# Substitutions in a nanobody against a PqqD family chaperone

The target is an HPr-rel-A system PqqD family peptide chaperone from a Planctomycetota bacterium.

Target sequence: MQSLKKRSDLLVEEIEDEVVIYDPRTHRVHHLNPMASIIWELFDVSVSPQEIVKEIVEALKTDSSTVEKDVQETLKHLQERGLLE

Starting nanobody, numbered sequentially along the chain: QVQLVESGGGLVQAGGSLRLSCAASGRTFGIDAMGWFRQAQGKEREFVATINLSSGSTYYTNSVKGRFTISRDDATNTVYLQMNSLKPEDTAIYYCAALVPLSRDSPFFWDYEPYWGQGTQVTVSS

Structure prediction before any mutation:
């Protein structure tokens, strides 16, 4: 899977640099911490996980293996919650 | 098991104010946050405001910041939504929600199952 996209039917709000998502299909609320919120906001059309890692590493000047783990874990949990299409 | 009863809705002119109340009763153990959602005719239910019951931290959707204030009375287990400077766009059924945390499987996410009240109508006329 090279490119994943956010579901368009989600109700999304940014609150103090954290994202809160209401899913109208499950009626659940998902509150993302600051790192997951950054990763979520980089999941636009045509953005790959590898590109997300690159952008975060460049912006934060931090270890790429740590960012890759955070991106992969966040991606896994977004998919498990059915928030990506 | 948890029962949520909203009150305080009604008809108000634009620029006016209303105060909504939500009293929680029954099985209230395990509620992390309470808040308000609203649903306008023909639209999806949308988030308005929440208050965390342990920390007191409050969160608002952008369209109501500066106009709405959520607060809580611990003695009566009641949450309030003070709505000032009301606009016709605020017209909706307002639902109280109790947010119960689900088991966490990640440090990146908090997941909640909302329990809903019956709703109270707010109508803002121009």
């Amino acid at each position: 899977m090279q490119s994943l996209k956010k579901r368009s039917d989600l109700l999304v709000e940014e609150i103090e640099d954290e994202v809160v998502i209401y899913d109208p299909r499950t009626h659940r609320v998902h509150h993302l911490n600051p790192m997951a919120s950054i990763i979520w906001e980089l999941f636009d059309v045509s953005v790959s996980p590898q590109e997300i890692v690159k952008e975060i590493v460049e912006a934060l000047k931090t270890d790429s293996s740590t960012v890759e783990k955070d991106v992969q874990e966040t991606l896994k949990h977004l998919q498990e919650r059915g928030l990506l299409e | 098991q948890v029962q949520l009863v909203e009150s305080g809705g009604g008809l108000v002119q634009a620029g006016g104010s209303l105060r909504l109340s939500c009293a929680a009763s029954g099985r209230t153990f395990g509620i992390d946050a309470m808040g308000w959602f609203r649903q306008a005719q023909g639209k999806e239910r949308e988030f308005v405001a929440t208050i965390n019951l342990s920390s007191g931290s409050t969160y608002y959707t952008n369209s109501v910041k500066g106009r709405f204030t959520i607060s809580r009375d611990d003695a009566t287990n009641t949450v309030y939504l003070q709505m000032n400077s009301l606009k016709p766009e605020d017209t909706a059924i307002y639902y109280c929600a109790a947010l119960v945390p689900l088991s966490r499987d990640s440090p990146f996410f908090w997941d909640y199952e909302p329990y809903w009240g019956q709703g109270t109508q707010v109508t803002v006329s121009s």

All structures and binding outcomes described here are computed predictions, not measurements.

## CDR3 along the target's strand and helices

Step 1 changes the binder's leucine 102 to isoleucine, aspartate 111 to glutamate and glutamate 113 to isoleucine. Leu102 rests against the target's Arg28, and Glu113 forms a salt bridge with that arginine. Asp111 hydrogen-bonds to target His30 and pairs with target Arg81. Next to the parent sequence, here the starting design, the variant is predicted to bind far worse. It has no reliable placement on the target, so no new contacts can be read. Removing one salt-bridging carboxylate and shifting another may be responsible. The parent stays.

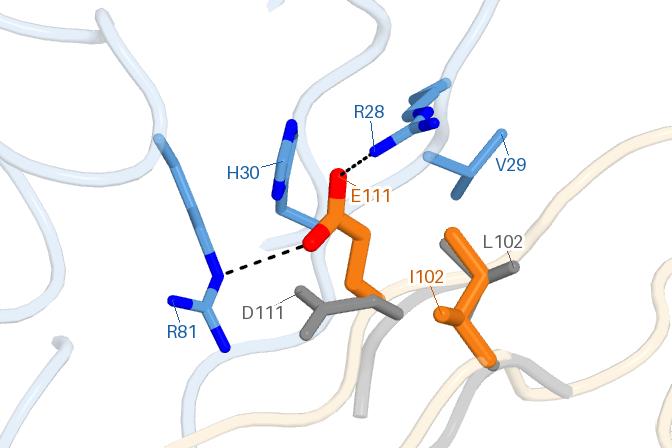
Aspartate 111 to glutamate and leucine 102 to isoleucine, with old side chains in gray, new ones in orange, and target Arg28, Val29, His30 and Arg81 in blue. Only one of the repeated predictions is pictured each time, with dashes for its possible hydrogen bonds; the text counts only contacts that most of the models share.

Step 2 changes arginine 104 to threonine, phenylalanine 108 to histidine and proline 114 to methionine. Arg104 has no persistent contact. Phe108 lies against target Asn33, Met35, Ala36, Asp70 and Glu73, with a backbone hydrogen bond to Asn33, and Pro114 touches target His27. This variant is predicted to bind more tightly and becomes the parent sequence. Thr104 grazes target Arg81, while His108 keeps the backbone bond and adds another hydrogen bond to Asn33. Met114 packs against target Tyr22 and Val29 and bonds backbone to backbone with His27. Unlike proline, methionine has an amide hydrogen to donate, which may extend the strand pairing, though no substitution can be credited alone.

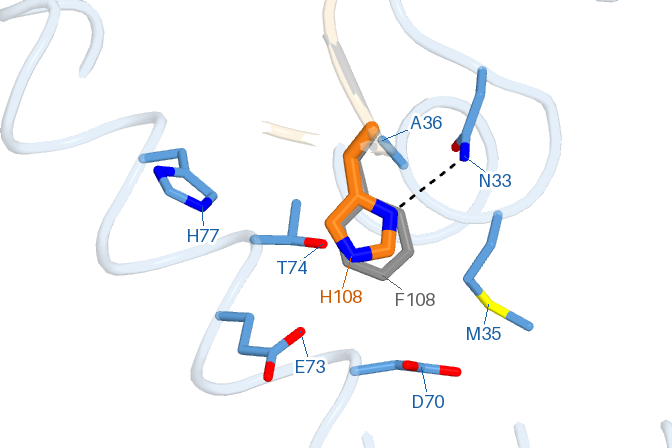
Phenylalanine 108 to histidine, among target Asn33, Met35, Ala36, Asp70, Glu73, Thr74 and His77.

Step 3 changes tyrosine 112 to serine. The tyrosine both covers target Val29 and hydrogen-bonds to it through the backbone. As a result of the substitution, predicted affinity decreases, and the parent is kept. Ser112 retains the backbone bond but loses the packing, suggesting that side-chain coverage of this hydrophobic residue matters too.

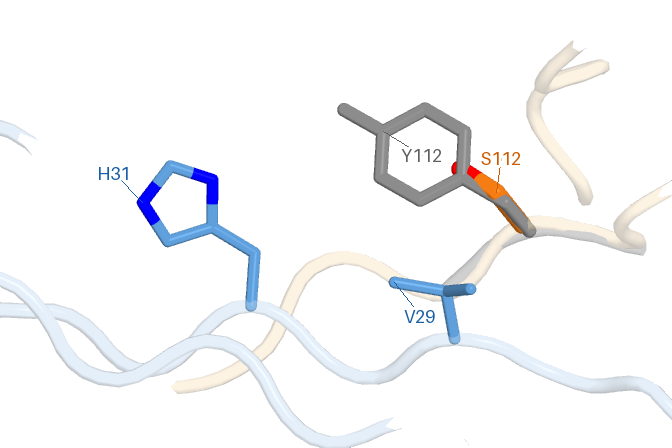
Tyrosine 112 to serine, beside target Val29 and His31.

Step 4 changes phenylalanine 109 to methionine. The ring sits in a pocket lined by target Leu32, Thr74, His77, Leu78 and Arg81. For the binder carrying methionine, the modelled association is favored over the parent's, and the substitution is carried forward. Met109 touches the same lining except Thr74. Nearby, binder Asp105 regains a salt bridge to target Arg81 that was lost in step 2, and binder Ser106 gains a hydrogen bond to target His77. A flexible, nonpolar chain may fill the pocket while letting the loop settle more easily than a rigid ring does.

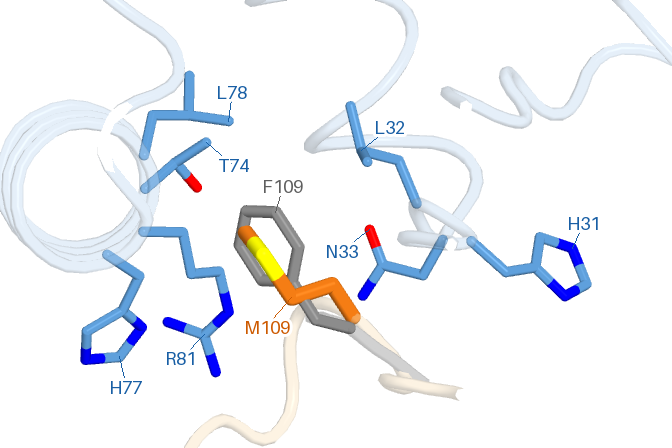
Phenylalanine 109 to methionine, with target Leu32, Thr74, His77, Leu78 and Arg81.

Step 5 changes leucine 102 to isoleucine and tryptophan 110 to asparagine. Leu102 contacts target Arg28, while Trp110 lies over target His31 and Asn33 and pairs with the His31 backbone. Next to the parent sequence, the variant is predicted to bind better, and both substitutions are adopted. Ile102 still meets Arg28, Asn110 keeps only the backbone bond, and binder Tyr59 gains packing against target Glu13. The large indole appears dispensable, but the contacts do not clearly explain the gain.

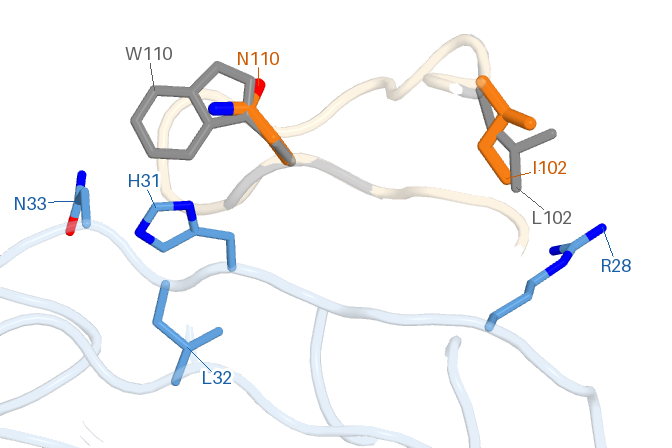
Tryptophan 110 to asparagine and leucine 102 to isoleucine, near target Arg28, His31, Leu32 and Asn33.

## CDR2 and the contacts around target Arg81 and Asn33

Step 6 changes tyrosine 59 to arginine, serine 106 to tryptophan and aspartate 111 to serine. Tyr59, in CDR2, packs against target Glu13 and Ile15 and hydrogen-bonds to Glu13 and the Glu14 backbone. Ser106 bonds to target His77, and Asp111 to target His30 and Arg81. The variant is expected to bind much less tightly than the parent and is dropped. Arg59 only brushes Ile15, Trp106 leans on target Thr74 and His77 without a hydrogen bond, and Ser111 holds only His30. Both binder Asp105 and position 111 lose their salt bridges to Arg81, so the damage is probably spread across several sites.

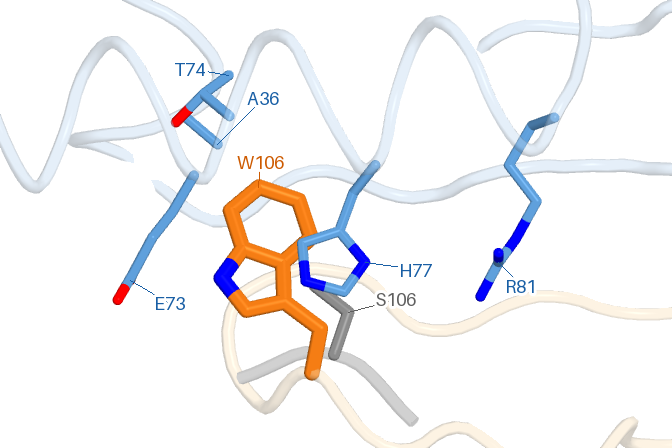
Serine 106 to tryptophan, near target Glu73, Thr74, His77 and Arg81.

Step 7 changes histidine 108 to glycine, aspartate 111 to tryptophan and methionine 114 to serine. In the current parent, His108 touches target Asp70 and bonds to Glu73 and the Asn33 backbone. Asp111 holds target His30 and Arg81, and Met114 covers target Tyr22 and Val29. With these substitutions, computed affinity falls sharply, so none is kept. Gly108 retains just its backbone bond, Ser114 bonds to target His27 but covers nothing, and Trp111 lies against target Arg28, His30 and Arg81. Its bulk apparently cannot make up for the lost charge pairing and packing.

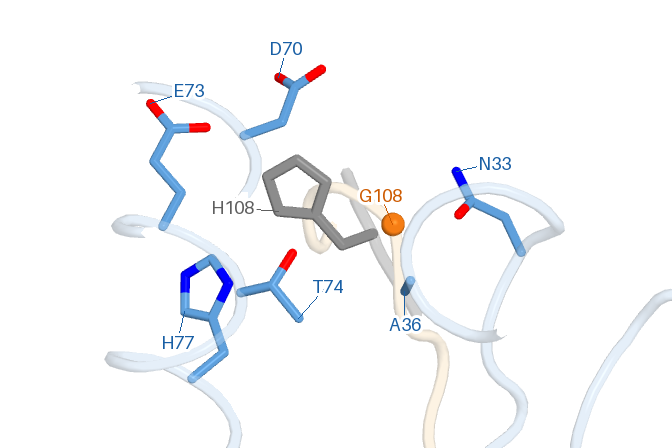
Histidine 108 to glycine, with target Asn33, Asp70, Glu73 and His77.

Step 8 changes proline 107 to tyrosine and methionine 109 to aspartate. The Pro107 backbone hydrogen-bonds to target Asn33, and Met109 fills the pocket between target Leu32, His77, Leu78 and Arg81. For this binder, the predicted association is strongly disfavored, and the parent stands. Tyr107 finds no lasting partner. Asp109 still touches Leu32 but bonds to Asn33 and leaves the rest of the pocket. A short, charged side chain is probably ill suited to a leucine-lined site, although the proline's loss may contribute.

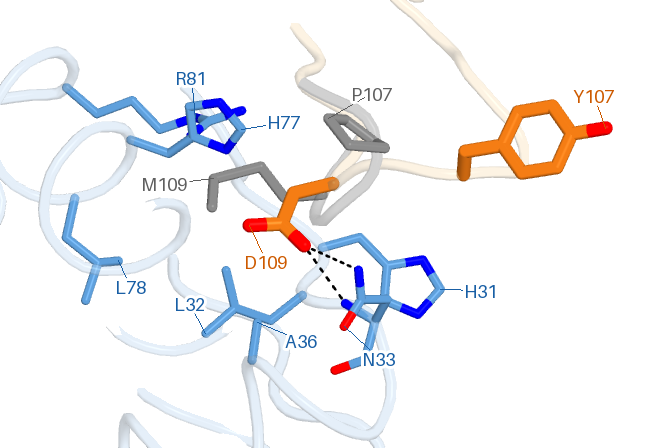
Methionine 109 to aspartate and proline 107 to tyrosine, with target Leu32, Asn33, His77, Leu78 and Arg81.

## Target Arg28 and the Leu32 pocket

Step 9 changes isoleucine 102, which rests on target Arg28, to phenylalanine. Next to the parent sequence, the variant is predicted to bind worse, so isoleucine stays. Phe102 also rests on Arg28 and reaches nothing new. The contacts leave the decline unexplained.

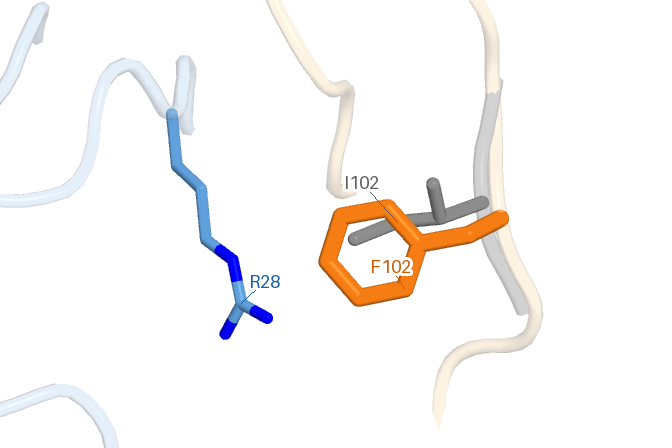
Isoleucine 102 to phenylalanine, beside target Arg28.

Step 10 changes methionine 109 to glutamate, again in the pocket of target Leu32, His77, Leu78 and Arg81. The variant is modelled as binding far less tightly than the parent and is set aside. Glu109 gains a salt bridge to Arg81 and a hydrogen bond to target His30, but no longer touches His77 or Leu78. The new polar bonds probably fail to repay the lost packing and the cost of stripping water from a carboxylate.

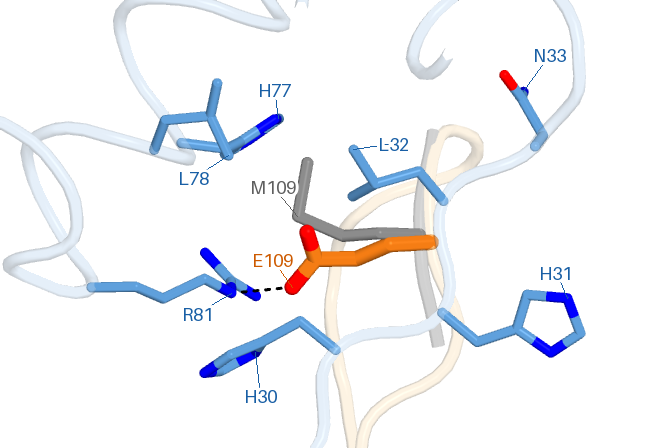
Methionine 109 to glutamate, with target His30, Leu32, His77, Leu78 and Arg81.

## The helical face and the strand edge

Step 11 changes serine 106 to aspartate and methionine 114 to isoleucine. Ser106 bonds to target His77, while Met114 covers target Tyr22 and Val29 and pairs with the His27 backbone. As a result of the pair, expected affinity decreases, and the parent remains. Both new residues keep those contacts, with Asp106 adding a salt bridge to target Arg81 and Ile114 adding packing on His27. However, binder Thr104 loses the hydrogen bond it makes to Arg81 in the parent. Another acid may simply compete for an arginine that is already engaged.

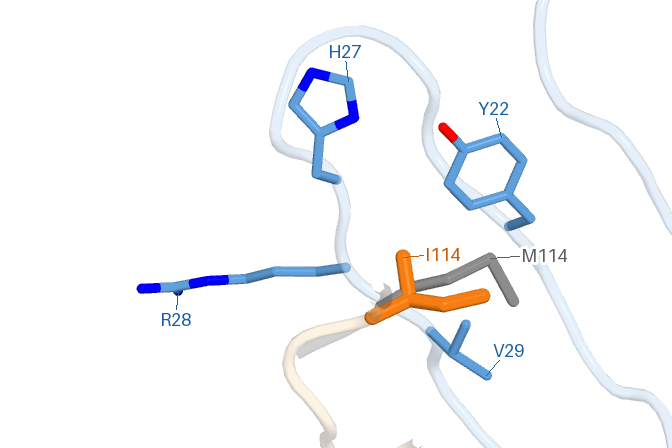
Methionine 114 to isoleucine, with target Tyr22, His27, Arg28 and Val29.

Step 12 changes threonine 104 to tryptophan, histidine 108 to glutamine and tyrosine 112 to tryptophan. Thr104 bonds to target Arg81, His108 meets target Asn33, Asp70 and Glu73, and Tyr112 covers target Val29. The computed association is disfavored relative to the parent, which is retained. Trp104 lies against target Arg28 and Arg81, Gln108 bonds to target Asn33, Glu73 and His77, and Trp112 extends to target His31. Meanwhile, binder Phe47 and Tyr59 lose their packing on target Glu13. The bulkier CDR3 may gain local contact by shifting the rest of the nanobody.

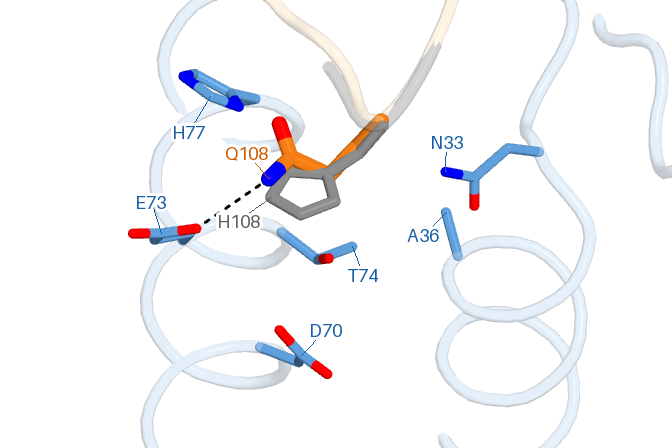
Histidine 108 to glutamine, with target Asn33, Asp70, Glu73, Thr74 and His77.

Step 13 changes isoleucine 102 to tyrosine and aspartate 105 to glycine. Ile102 touches target Arg28, and Asp105 pairs with target Arg81 while sitting near the like charge of target Glu80. Next to the parent sequence, the variant is predicted to bind worse and is not adopted. Tyr102 adds a hydrogen bond to Arg28, but Gly105 makes no stable contact. The salt bridge may be worth more than relief from the repulsion, or the ring at 102 may be costly, as in step 9.

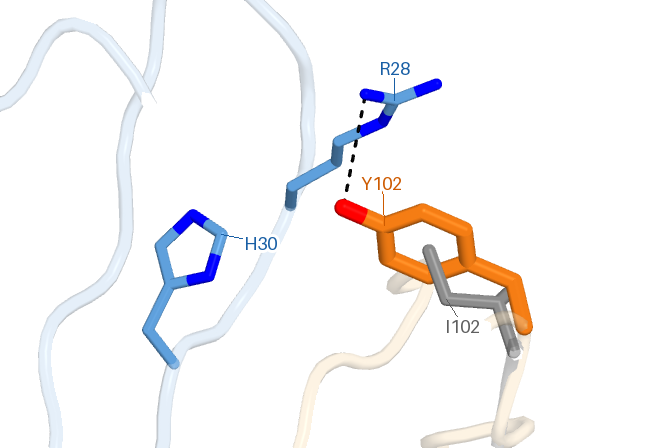
Isoleucine 102 to tyrosine, near target Arg28 and His30.

Step 14 changes serine 106 to alanine and proline 107 to glutamate. Ser106 bonds to target His77, and the Pro107 backbone to target Asn33. The variant is expected to bind less tightly, leaving the parent in place. Ala106 loses hold of His77, and Glu107 keeps the backbone bond but brings a negative charge close to target Glu73. Binder Thr104 and Asp105 also lose their bonds to target Arg81, which suggests that this whole stretch of the loop is disturbed.

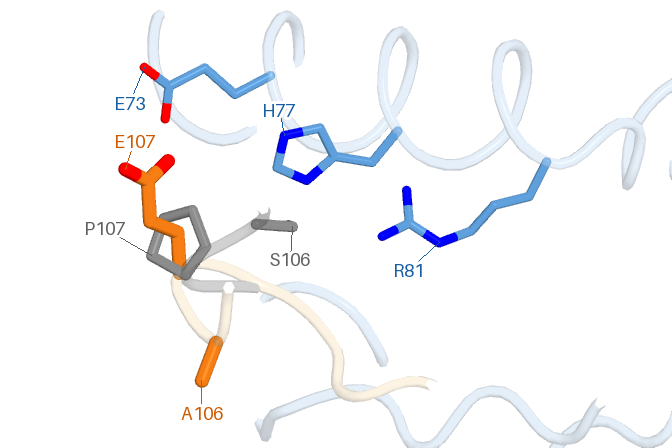
Proline 107 to glutamate and serine 106 to alanine, near target Glu73, His77 and Arg81.

Step 15 changes proline 107 to isoleucine and tyrosine 112 to arginine. The old residues make backbone bonds to target Asn33 and Val29, respectively, and the tyrosine also covers Val29. With both substitutions, predicted affinity drops, and they are discarded. The backbone bonds survive, but Arg112 leaves Val29 without that cover, as serine does in step 3. Losing the proline's rigidity could add to the cost.

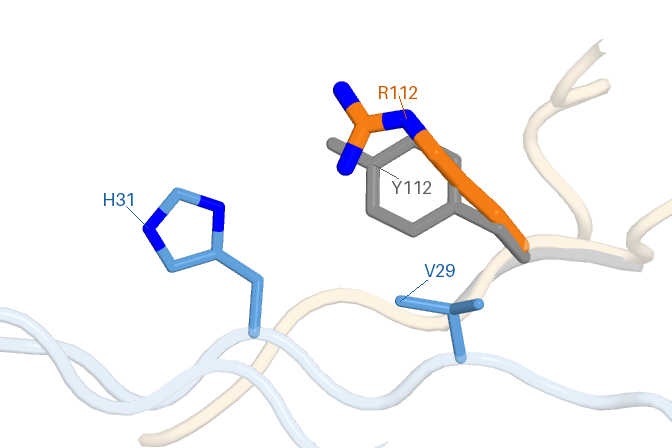
Tyrosine 112 to arginine, beside target Val29 and His31.

## Target Glu13, Val29 and the pocket region

Step 16 changes tyrosine 59 to proline and tyrosine 112 to leucine. Tyr59 engages target Glu13, Glu14 and Ile15, and Tyr112 engages target Val29. For the binder carrying both, the modelled association is heavily disfavored, so the parent continues. Leu112 preserves both the packing and the backbone bond, whereas Pro59 loses touch with the target. That points toward position 59, where proline could also distort the binder's strand, but neither substitution is tested alone.

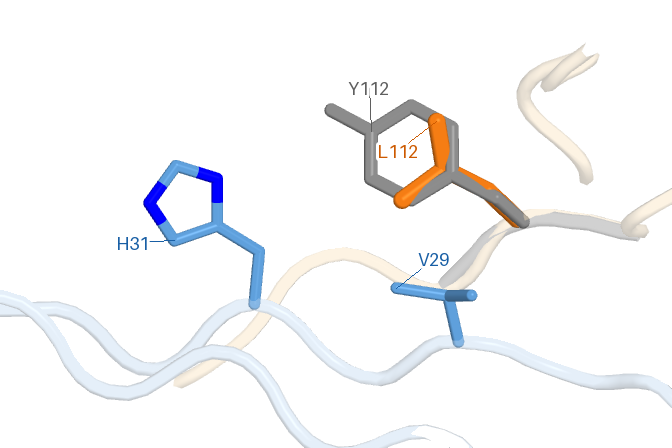
Tyrosine 112 to leucine, beside target Val29 and His31.

Step 17 changes methionine 109 to isoleucine and aspartate 111 to serine. Met109 occupies the target's Leu32 pocket, and Asp111 holds target His30 and Arg81. Next to the parent sequence, the variant is predicted to bind far worse and is rejected. Ile109 keeps the pocket contacts and adds His30. Ser111 hydrogen-bonds to both of the aspartate's partners but cannot form a salt bridge, and binder Phe47 and Tyr59 stop packing on target Glu13. The missing charge is a plausible cause, though isoleucine's branched shape may also matter.

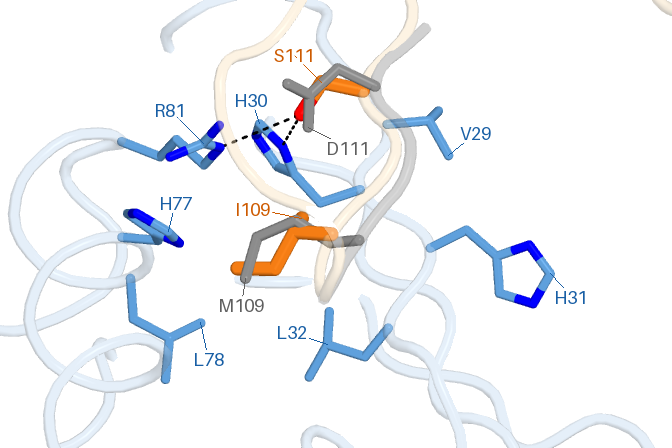
Methionine 109 to isoleucine and aspartate 111 to serine, with target His30, Leu32, His77, Leu78 and Arg81.

Step 18 changes methionine 109, which touches target Leu32, His77, Leu78 and Arg81, back to phenylalanine. The variant is predicted to bind less tightly than the parent, so methionine stays. The ring again reaches target Thr74, while binder His108 loses packing on target Glu73 and gains a bond to target Asn33. Together with step 4, this suggests that the fit within the pocket matters more than how much of its lining is touched.

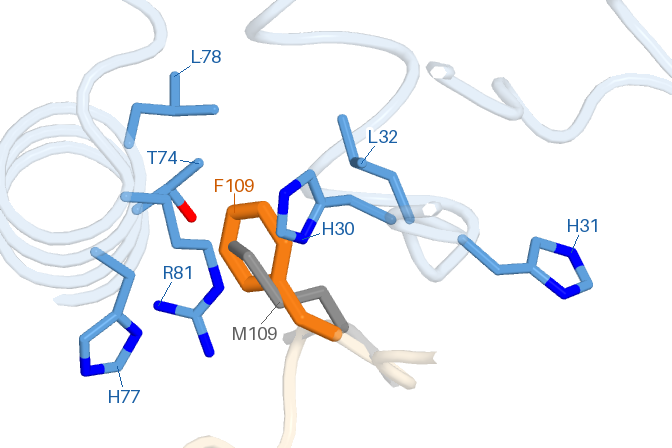
Methionine 109 to phenylalanine, with target Leu32, Thr74, His77, Leu78 and Arg81.

## The resulting design and the target's preferences

The best design overall comes from step 5 and carries Ile102, Thr104, His108, Met109, Asn110 and Met114. It is predicted to bind far better than the starting nanobody, with a confidently modelled interface.

Final sequence: QVQLVESGGGLVQAGGSLRLSCAASGRTFGIDAMGWFRQAQGKEREFVATINLSSGSTYYTNSVKGRFTISRDDATNTVYLQMNSLKPEDTAIYYCAALVPISTDSPHMNDYEMYWGQGTQVTVSS

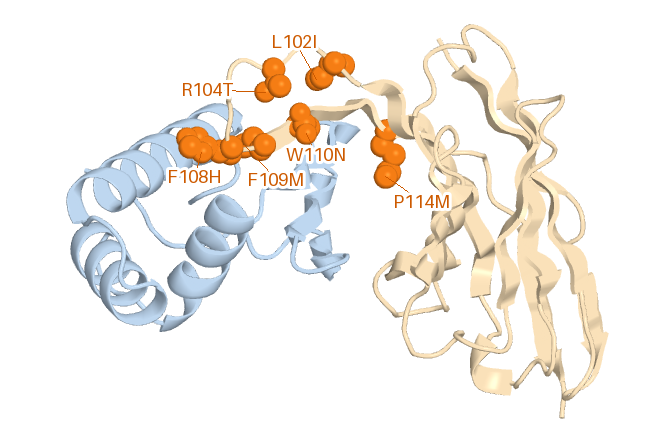
The whole final complex, with the target in pale blue, the binder in pale orange and side chains that differ from the start as orange spheres.

The predictions favor a CDR3 that runs along the target's strand, with binder positions 108, 110, 112 and 114 making backbone bonds to target Asn33, His31, Val29 and His27. Position 110 can do this with a modest asparagine. Position 112 benefits from a side chain that covers Val29, with tyrosine preferred to serine, and methionine at 114 extends that cover to target Tyr22.

The clearest preference is at binder position 109, where the target's Leu32 and Leu78 pocket favors flexible, nonpolar methionine over phenylalanine and strongly disfavors glutamate. At binder position 102, isoleucine is favored over an aromatic ring beside target Arg28.

Around these, the favored design pairs binder Asp105 and Asp111 with target Arg81, and binder Glu113 with target Arg28. Its small hydroxyl residues, Thr104 and Ser106, bond to target Arg81 and His77. Its His108 meets the acidic helix at target Asp70 and Glu73, and its Tyr59 anchors CDR2 on target Glu13 to Ile15. Every variant replacing binder Asp111 or Tyr59 is predicted to be far worse, although always alongside other substitutions.

The predictions therefore argue against disturbing those anchors, putting an acid in the pocket or beside target Glu73, and adding bulk merely to gain contacts.